# Design review: a nanobody against a PadR domain protein

The target is a transcription regulator PadR N-terminal domain-containing protein from the Terrabacteria group, and the sequence here may represent just one domain.

Target sequence: MITIEFAILGLLSMRPMTGYDIKKMMTGSHVLYWSGNNNQVYTSLAKLHQKEWVTQEIELPPSGPSRKLYRISALGLEELKKTLLSQPEPPQLIHPFLVQLAWADQLDDDEMDALLAKYEDEMRIQAAMLQMMAQQNNIAPSGKMRDSYINPALARTPREAVLWNKIQENWIAFYQNELKWIRDLRSALKHTEEGKKE

Starting nanobody (VHH): QVQLQESGGGLVQPGGSLRLSCAASGRISNRYADSWFRQAPGKEREFVAVAFWFLGSTFYADSVQGRFTVSRDDAKNTVYLQMNSLKPEDTAVYYCAIAERKSSSYFSLYWGQGTQVTVSS

Folding the sequences together gives this model.
Amino acid sequence: MITIEFAILGLLSMRPMTGYDIKKMMTGSHVLYWSGNNNQVYTSLAKLHQKEWVTQEIELPPSGPSRKLYRISALGLEELKKTLLSQPEPPQLIHPFLVQLAWADQLDDDEMDALLAKYEDEMRIQAAMLQMMAQQNNIAPSGKMRDSYINPALARTPREAVLWNKIQENWIAFYQNELKWIRDLRSALKHTEEGKKE
Amino acid sequence: QVQLQESGGGLVQPGGSLRLSCAASGRISNRYADSWFRQAPGKEREFVAVAFWFLGSTFYADSVQGRFTVSRDDAKNTVYLQMNSLKPEDTAVYYCAIAERKSSSYFSLYWGQGTQVTVSS
């Protein structure tokens, strides 16, 4: 089971980080597929530390308050690899729009068209946003931005860059497929309406 | 509850300029991108411009590249679209949209109510 602890270990395999850095990276980094709740980052770090999968030290920066710096341990690296070798799980999708469609025959033609148009518009927008993000994949974040997200320009090896780019491509393809599917559905319903009119 | 209100639309002659503003009320916790979309009569809503918070970068639709500039004023919680060299095909209702990142894979969008821009002789 892929958990928030595994996502945190993955980030810490790149470099030591504070809990604040981890929280920002899980929210901001588009190469990480983490759809879960980030509110438990600090609780998860405490659990990882109790298991000795991470170590912590107090960092005293030249200015500002002290902070905990976390590092992945040898045991944590072992656990990360063990989880990577586990059986891949099929994606579990929550798709509220399909639930709406299952019961949508109650709608009149105008109500139906409006519902479908809203979904099409949402899928077009999501696809466009992800495509524009991908155009930044060759620009490494620097300075304070490096503490806030990871993109494929920061990959440690050519193979890692391929993996991270392919994750993003898969996201784009998902929304593009939804867009094609909703357009096909709208066309199919338009054909049915034309049959009704004679 | 977050509310967005666009302003600055109006009638302008070809070649003219307008500056759109989008004022946001309320807090968006994981604000990722500030964007502008437009919808001409009888057409689909289309992307115009985006500014990414974490990337510090902007992107534009090919049809507006070089003519439009997106910017923001964090102190006023306001996003701007400067539109120069306007053409009749730029006539549309312009919407601002602010993307909140819910996870690494999904965005929730907050939409304004739109402001009309009309470019005609």

Residues are numbered sequentially along each chain, not by an antibody scheme. The site centers on a target helix presenting hydrophobic Ile125, Met132 and Met133, with charged Asp121 and Arg124 at one end and polar Gln136 at the other. It also takes in the target stretch from Thr27 to Ser35. The binder meets it with all three CDR loops and part of its framework.

Structures and outcomes alike are computed: each verdict rests on the score of a predicted interface, with no laboratory measurement behind it. Every round modifies the template, meaning the best design so far, and is compared with it.

## Round 1: Phe54Arg and Phe59Leu

In CDR2, binder Phe54 grazes target Gly28, Met145 and Tyr149, while binder Phe59 rests against target Met132, Gln135 and Gln136. Computed binding is essentially unchanged, and the template stays.

Leucine keeps the same partners, suggesting that position 59 can manage without a ring. Arginine reaches target Met145 but lies near positively charged Lys24, so packing and repulsion may cancel.

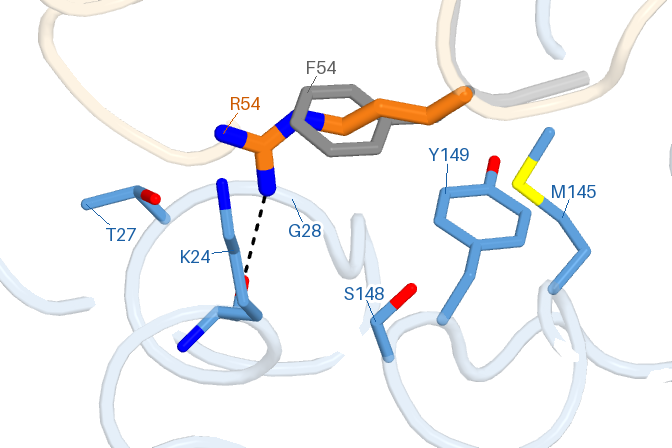
Phe54Arg, with the old side chain gray, the new one orange, and target residues including Lys24, Met145 and Tyr149 blue. Only one of the repeated predictions is pictured each time, with dashes for its possible hydrogen bonds; the discussion ignores those that don't recur across predictions.

## Round 2: Asn30Thr and Tyr32Trp

Both positions belong to CDR1, where Asn30 touches target Thr27 and Tyr32 touches target Gly28 and Met133. The variant scores about level with the template and is set aside.

Threonine retains target Thr27. Tryptophan holds target Met133 but gives up Gly28, and binder Phe107 loses target Leu130. The larger ring apparently finds nothing more to cover.

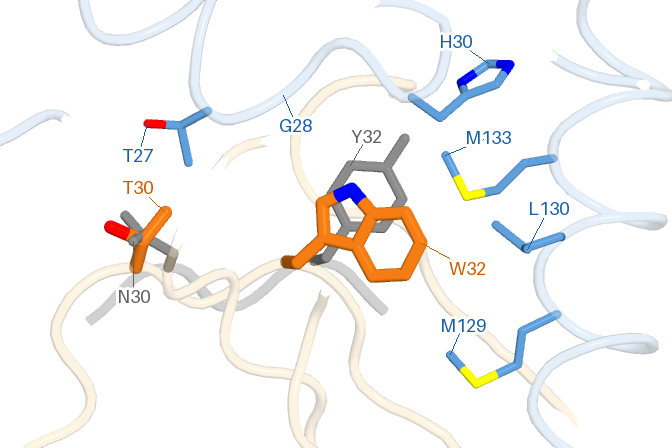
Tyr32Trp and Asn30Thr near target Thr27, Gly28 and Met133.

## Round 3: Tyr32Phe and Ser104Phe

Binder Tyr32, against target Gly28 and Met133, loses its hydroxyl, while Ser104 in CDR3, against target Tyr33, becomes aromatic. Computed binding holds steady, so neither replacement is kept.

Binder Phe32 retains only target Met133. The new ring at 104 spreads over target Ser29 through Tyr33 and Trp171, showing that broader contact need not bring a better score.

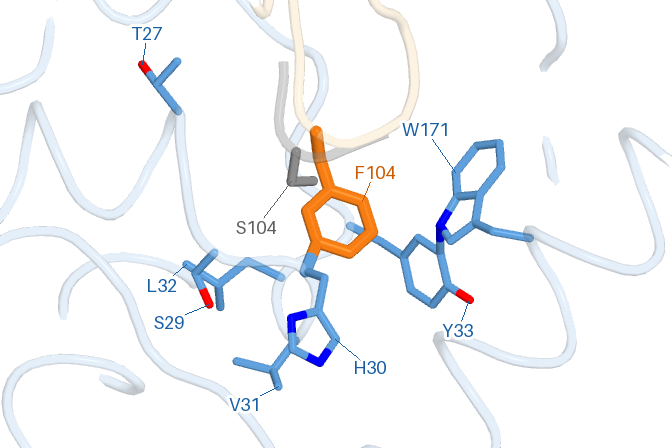
Ser104Phe with target His30, Leu32, Tyr33 and Trp171.

## Round 4: Gly56Asp

Binder Gly56 in CDR2 has only glancing contact with target Met145. The variant is superior by the score and becomes the template.

Aspartate is just as marginal against target Met145, and binder Phe59 loses target Gln135, so the contacts do not explain the gain. Replacing a flexible glycine might steady the loop.

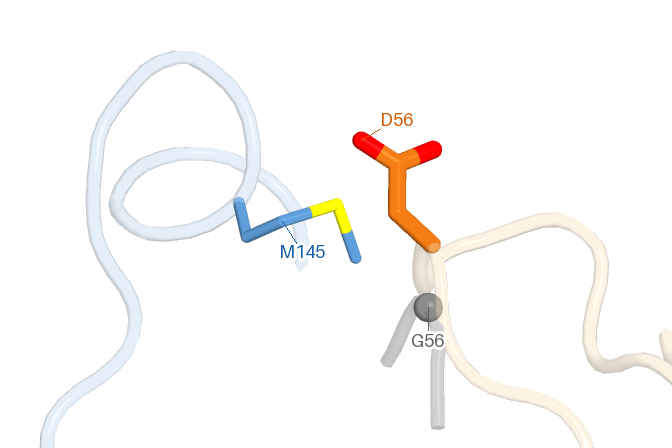
Gly56Asp beside target Met145.

## Round 5: Asn30Gln, Arg101His and Tyr106Ser

In the current template's model, binder Asn30 hydrogen-bonds to target Asn38 and Asn39. In CDR3, Arg101 bonds to the target backbone at Met26, Thr27 and Ser29, and Tyr106 skims target Gln126 and Tyr175. Computed binding goes down, and the template stands.

Glutamine makes only faint contact, histidine touches target Thr27 without the backbone bonds, and serine stays peripheral. The missing hydrogen bonds are a likely cause, though no single replacement can be blamed.

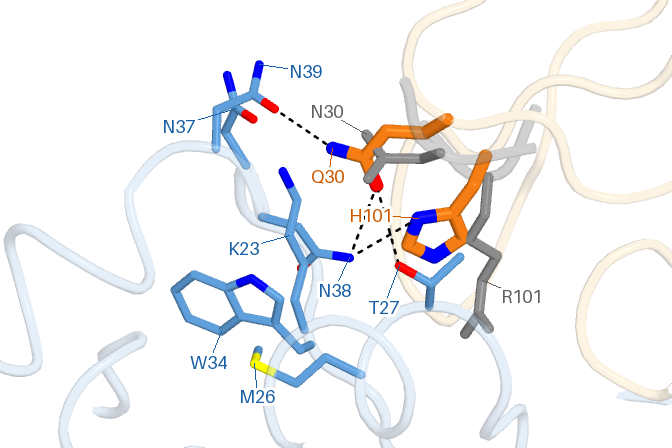
Arg101His and Asn30Gln with target Met26, Thr27, Asn38 and Asn39.

## Round 6: Tyr32Asn and Phe52Met

Binder Tyr32 now lies against target Thr27 and hydrogen-bonds to His30, while Phe52 in CDR2 covers target Met132 and Met133. This pair is inferior by the score and is dropped.

Asparagine merely brushes target Met133, and the new methionine holds Met133 but not Met132. Binder Phe54 and Phe107 also lose packing. Together, the original rings probably help seat the loops.

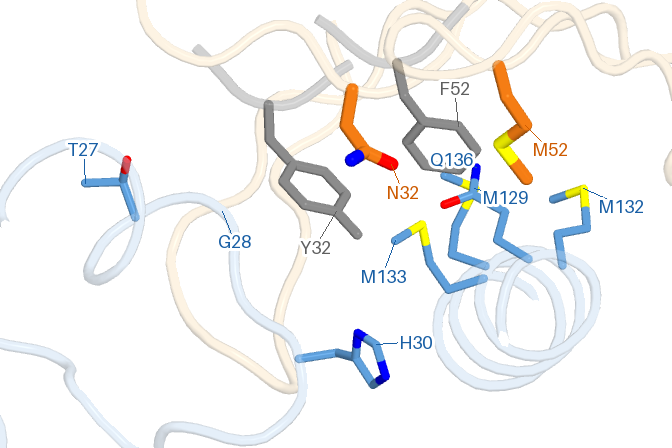
Tyr32Asn and Phe52Met with target His30, Met132 and Met133.

## Round 7: Leu109Phe

Binder Leu109, late in CDR3, sits against target Ile125. The score hardly moves, and leucine stays in the template.

Phenylalanine spans target Ile125 and Met129, and binder Ala33 also reaches that methionine. Binder Phe59 trades target Gln136 for Gln135. This hydrophobic patch seems to have room for a ring without rewarding it here.

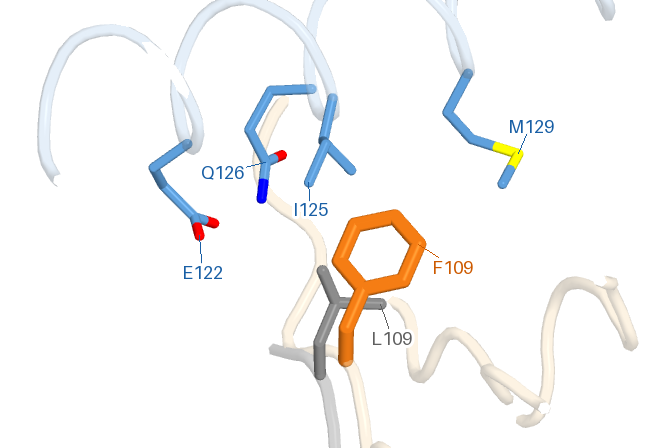
Leu109Phe next to target Ile125 and Met129.

## Round 8: Phe54Gln

In this template, binder Phe54 nestles against target Gly28, Met133 and Tyr149. With glutamine, computed binding goes down, so phenylalanine is retained.

Glutamine finds no lasting partner, and binder Tyr32 and Phe107 lose their packing against target His30. The cost probably comes from leaving position 54 disengaged, since the arginine tolerated in round 1 still had target Met145 to lean on.

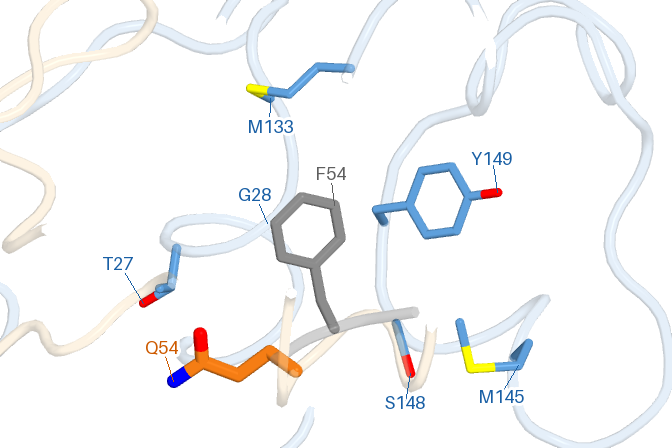
Phe54Gln among target Gly28, Met133 and Tyr149.

## Round 9: Asn30Gln and Phe107Tyr

Binder Asn30 bonds to target Asn38 and Asn39, and Phe107 in CDR3 fits among target His30, Gln126, Met129 and Leu130. By the score the result is inferior, leaving the template in place.

Glutamine touches target Trp34, Asn37 and Asn38 without hydrogen bonding. Tyrosine keeps a backbone bond to target Gln126 but loses His30 and Met129. A hydroxyl may suit this partly hydrophobic spot poorly, although either replacement could be responsible.

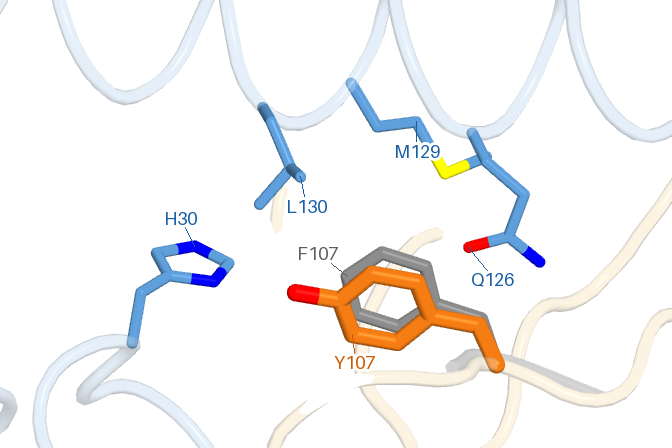
Phe107Tyr with target His30, Gln126, Met129 and Leu130.

## Round 10: Leu55Asn, Ser105Asn and Phe107Leu

Binder Leu55 in CDR2 contacts target Met133, Met145 and Tyr149. In CDR3, Ser105 meets target Trp171, and Phe107 meets target His30, Gln126, Met129 and Leu130. Computed binding goes up, and all three replacements enter the template.

Local packing shrinks to target Tyr149 for Asn55 and target Met129 for Leu107, while backbone bonds to target Tyr175 and Gln126 persist. Elsewhere, the backbone of binder Phe54 bonds to target Ser148, binder Arg101 bonds to the backbone of target Leu32, and binder Phe59 regains target Gln135. The combination may let neighboring residues settle better.

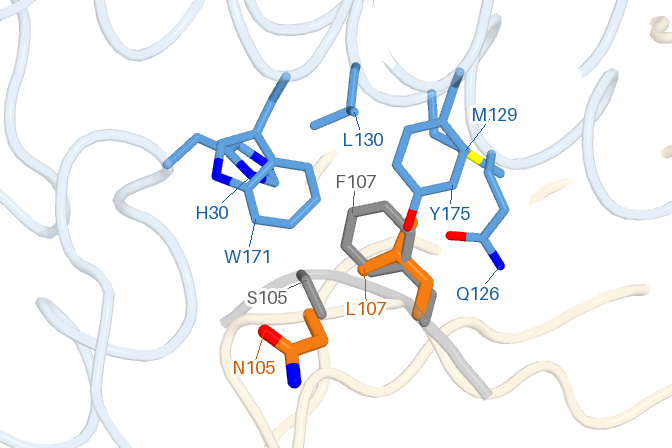
Phe107Leu and Ser105Asn with target Gln126, Met129, Trp171 and Tyr175.

## Round 11: Ser104Asn

Binder Ser104 tucks against target Tyr33 and Trp34, hydrogen-bonding to the latter's backbone. The replacement proves inferior by the score and is discarded.

Asparagine loses that bond and keeps only slight contact, and binder Asn30 loses its bond to target Asn38. Serine's short hydroxyl probably fits the backbone geometry, whereas the amide offers neither that fit nor the broad packing of phenylalanine in round 3.

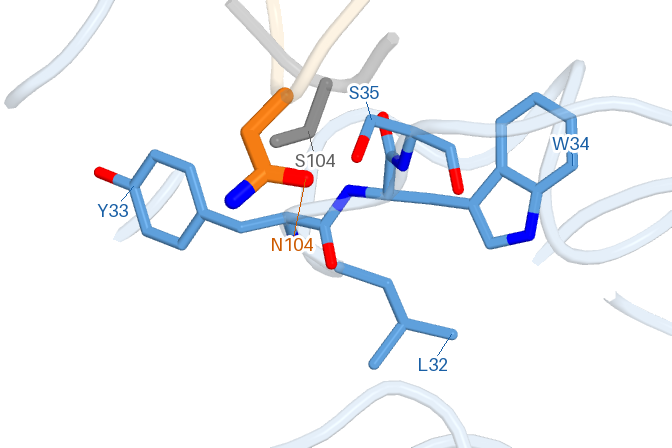
Ser104Asn alongside target Tyr33, Trp34 and Ser35.

## Round 12: Arg31Lys, Phe54Lys and Ser104Pro

Binder Arg31 in CDR1 grazes target Thr27, Phe54 engages target Gly28 and Ser148, and Ser104 holds target Tyr33 and Trp34. Computed binding goes down sharply, and none is adopted.

Neither lysine makes firm contact. Proline, which lacks a hydroxyl and restricts the loop, loses target Trp34 and forms a backbone bond to His30. Loosening CDR2 and CDR3 together may explain the size of the drop.

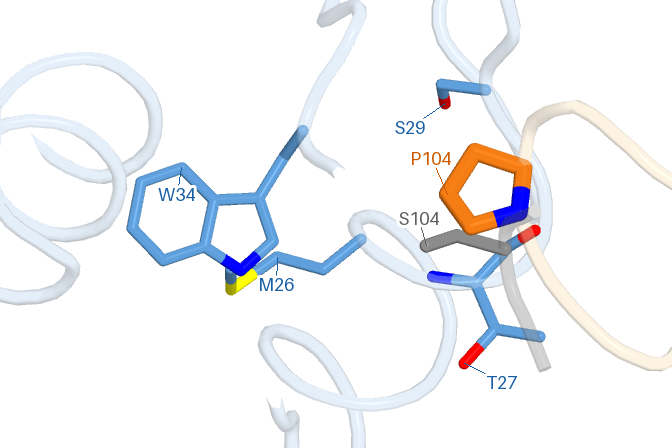
Ser104Pro near target Met26, Thr27, Ser29 and Trp34, with the old binder overlaid on the new pose.

## Round 13: Asn30Asp and Leu109Phe

Binder Asn30 bonds to target Asn38 and Asn39, and binder Leu109 touches target Ile125. Superior by the score, this variant takes over as the template.

Phenylalanine again adds target Met129. Aspartate gives up the hydrogen bonds and sits loosely near target Lys23, where its negative charge may help. Binder Asn55 gains a bond to target Gln136, and Phe59 reaches target Ile139. Leu109Phe alone was neutral on an earlier template, so the gain may depend on Asp30 or the changed background.

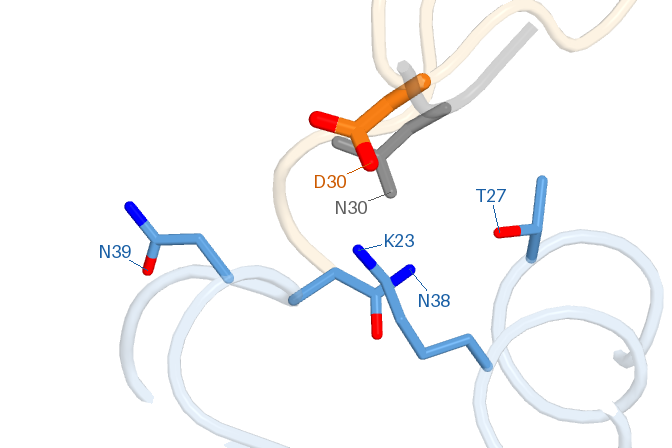
Asn30Asp near target Lys23, Thr27, Asn38 and Asn39.

## Round 14: Phe52Val, Phe54Tyr and Tyr106Trp

Binder Phe52 covers target Met132, Met133 and Gln136, while binder Phe54 contacts target Gly28, Met133, Gln136 and Tyr149. Binder Tyr106 is peripheral. The variant is far inferior by the score and goes no further.

Valine keeps only target Met133. Tyrosine bonds to the backbone of target Gly28 but leaves Met133 and Gln136. Tryptophan adds packing around target Glu122, Met123 and Tyr175, apparently too little to offset the thinner CDR2 contact and binder Ser104's lost bond to target Trp34.

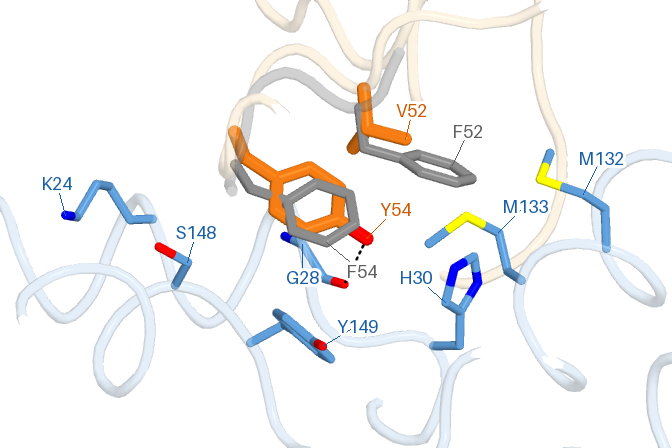
Phe54Tyr and Phe52Val with target Gly28, Met132, Met133 and Tyr149.

## Round 15: Phe52Pro and Tyr106Ser

Binder Phe52 spans target Met132, Met133 and Gln136, whereas binder Tyr106 only skirts target Gln126 and Tyr175. Computed binding goes down, so the template is unchanged.

Proline reaches only target Met133, and serine remains marginal. Binder Val50 also loses target Met132, and Asn55 its bond to target Gln136. That pattern suggests a disturbed CDR2, though the replacements are not tested separately.

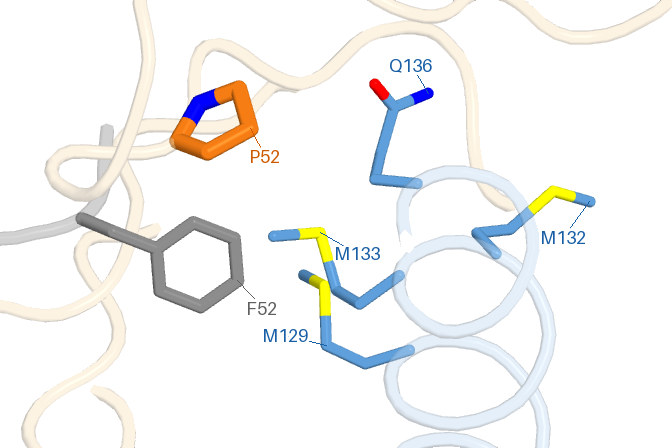
Phe52Pro facing target Met132, Met133 and Gln136.

## Round 16: Phe54Thr and Arg101Asn

Binder Phe54 lies among target Gly28, Met133, Gln136 and Tyr149, and binder Arg101 bonds to the target backbone at Met26, Thr27 and Ser29. Computed binding goes up, and both replacements join the template.

The binder shifts its pose. Threonine hydrogen-bonds to target Gln136, pairs backbone to backbone with Ser142 and touches Tyr149. Asparagine contacts target Thr27 and Gly28 and bonds to His30. Binder Asp30 gains a salt bridge with target Lys24, and binder Tyr32 switches its hydrogen bond from target His30 to Gln136. The smaller polar side chains seem jointly to permit a different seating.

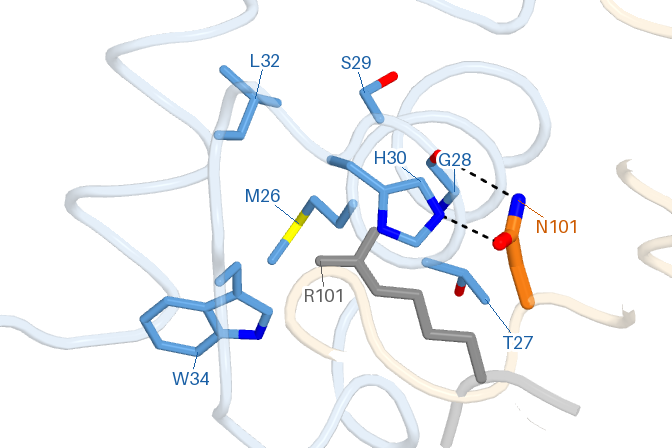
Arg101Asn with target Thr27, Gly28 and His30.

## Round 17: Ser29Gly, Ser104Gln and Phe109Tyr

Binder Ser29 in CDR1 brushes target Lys24, Ser104 bonds to target His30 and Trp34, and Phe109 covers target Ile125 and Met129. Computed binding goes down steeply, and the template is kept.

Glycine has no stable contact. Glutamine still touches target Trp34 but bonds to the Met26 backbone instead. Tyrosine preserves its predecessor's partners, though binder Val50 loses target Met129. Displaced bonds at 104 are a plausible cause, but added flexibility or a hydroxyl on the hydrophobic patch could contribute.

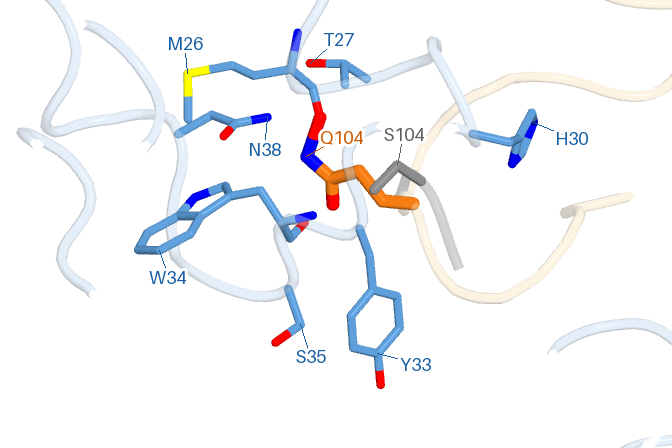
Ser104Gln with target Met26, His30 and Trp34.

## Round 18: Phe52Ser and Phe59Tyr

Binder Phe52 rests on target Met132, Met133 and Gln136, and binder Phe59 on target Gln135 and Gln136. The pair is inferior by the score and is not carried forward.

Serine retains only target Met133, while tyrosine exchanges target Gln136 for Met132. Binder Val50 loses target Met132, and Tyr32 its bond to target Gln136. The missing ring at 52 is again a likely contributor.

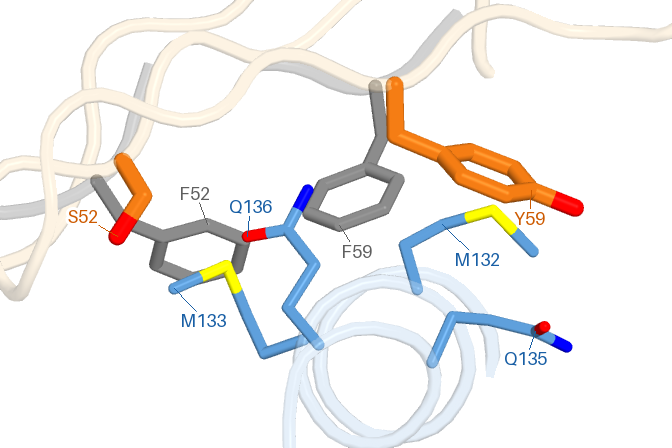
Phe59Tyr and Phe52Ser with target Met132, Met133, Gln135 and Gln136.

## The resulting design

The best design is the template from round 16, far superior to the start by the score and with a confidently predicted interface. It carries Asn30Asp, Phe54Thr, Leu55Asn, Gly56Asp, Arg101Asn, Ser105Asn, Phe107Leu and Leu109Phe.

Final sequence: QVQLQESGGGLVQPGGSLRLSCAASGRISDRYADSWFRQAPGKEREFVAVAFWTNDSTFYADSVQGRFTVSRDDAKNTVYLQMNSLKPEDTAVYYCAIAENKSSNYLSFYWGQGTQVTVSS

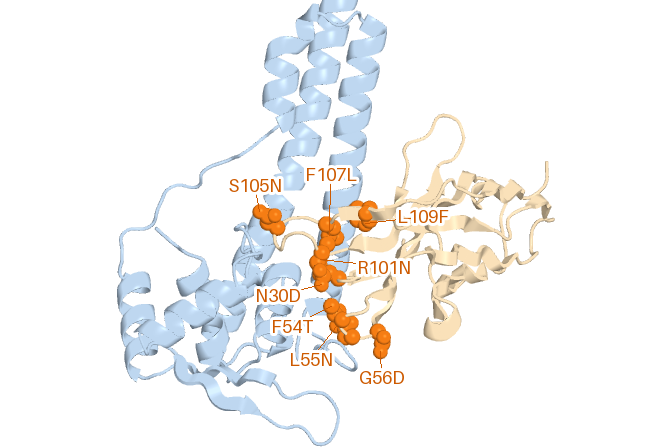
The final complex, with the target pale blue, the binder pale orange and side chains that differ from the start as orange spheres.

## What this target wants from a binder

The predictions favor hydrophobic cover over target Ile125, Met129, Met132 and Met133, supplied by binder Phe37, Phe47, Val50, Phe52, Leu107, Phe109 and Trp111. Beside it, binder Glu44 forms salt bridges with target Arg124 and Arg183, and binder Arg45 with target Asp121, although these framework positions are never varied.

Around that core, the models favor compact polar side chains. Binder Asp30 pairs with target Lys24, Thr54 and Asn55 with target Gln136, Asn101 with target His30, and Ser104 with the backbone of target Trp34. Binder Tyr32 combines packing with bonds to target Gln136 and Tyr149, and binder Asn105 lies against target Tyr33 and Trp171. Only Gly56Asp raises computed binding in isolation, so the other adopted replacements are best kept in their groups.

The predictions argue against giving up binder Phe52: every variant without it is inferior, though each carries other changes. They also disfavor leaving binder position 54 without a partner and placing asparagine at 104, with proline and glutamine there suspect as well. Extra bulk at binder positions 32, 104 or 106 brings no predicted gain in the combinations tried, even where it adds contact.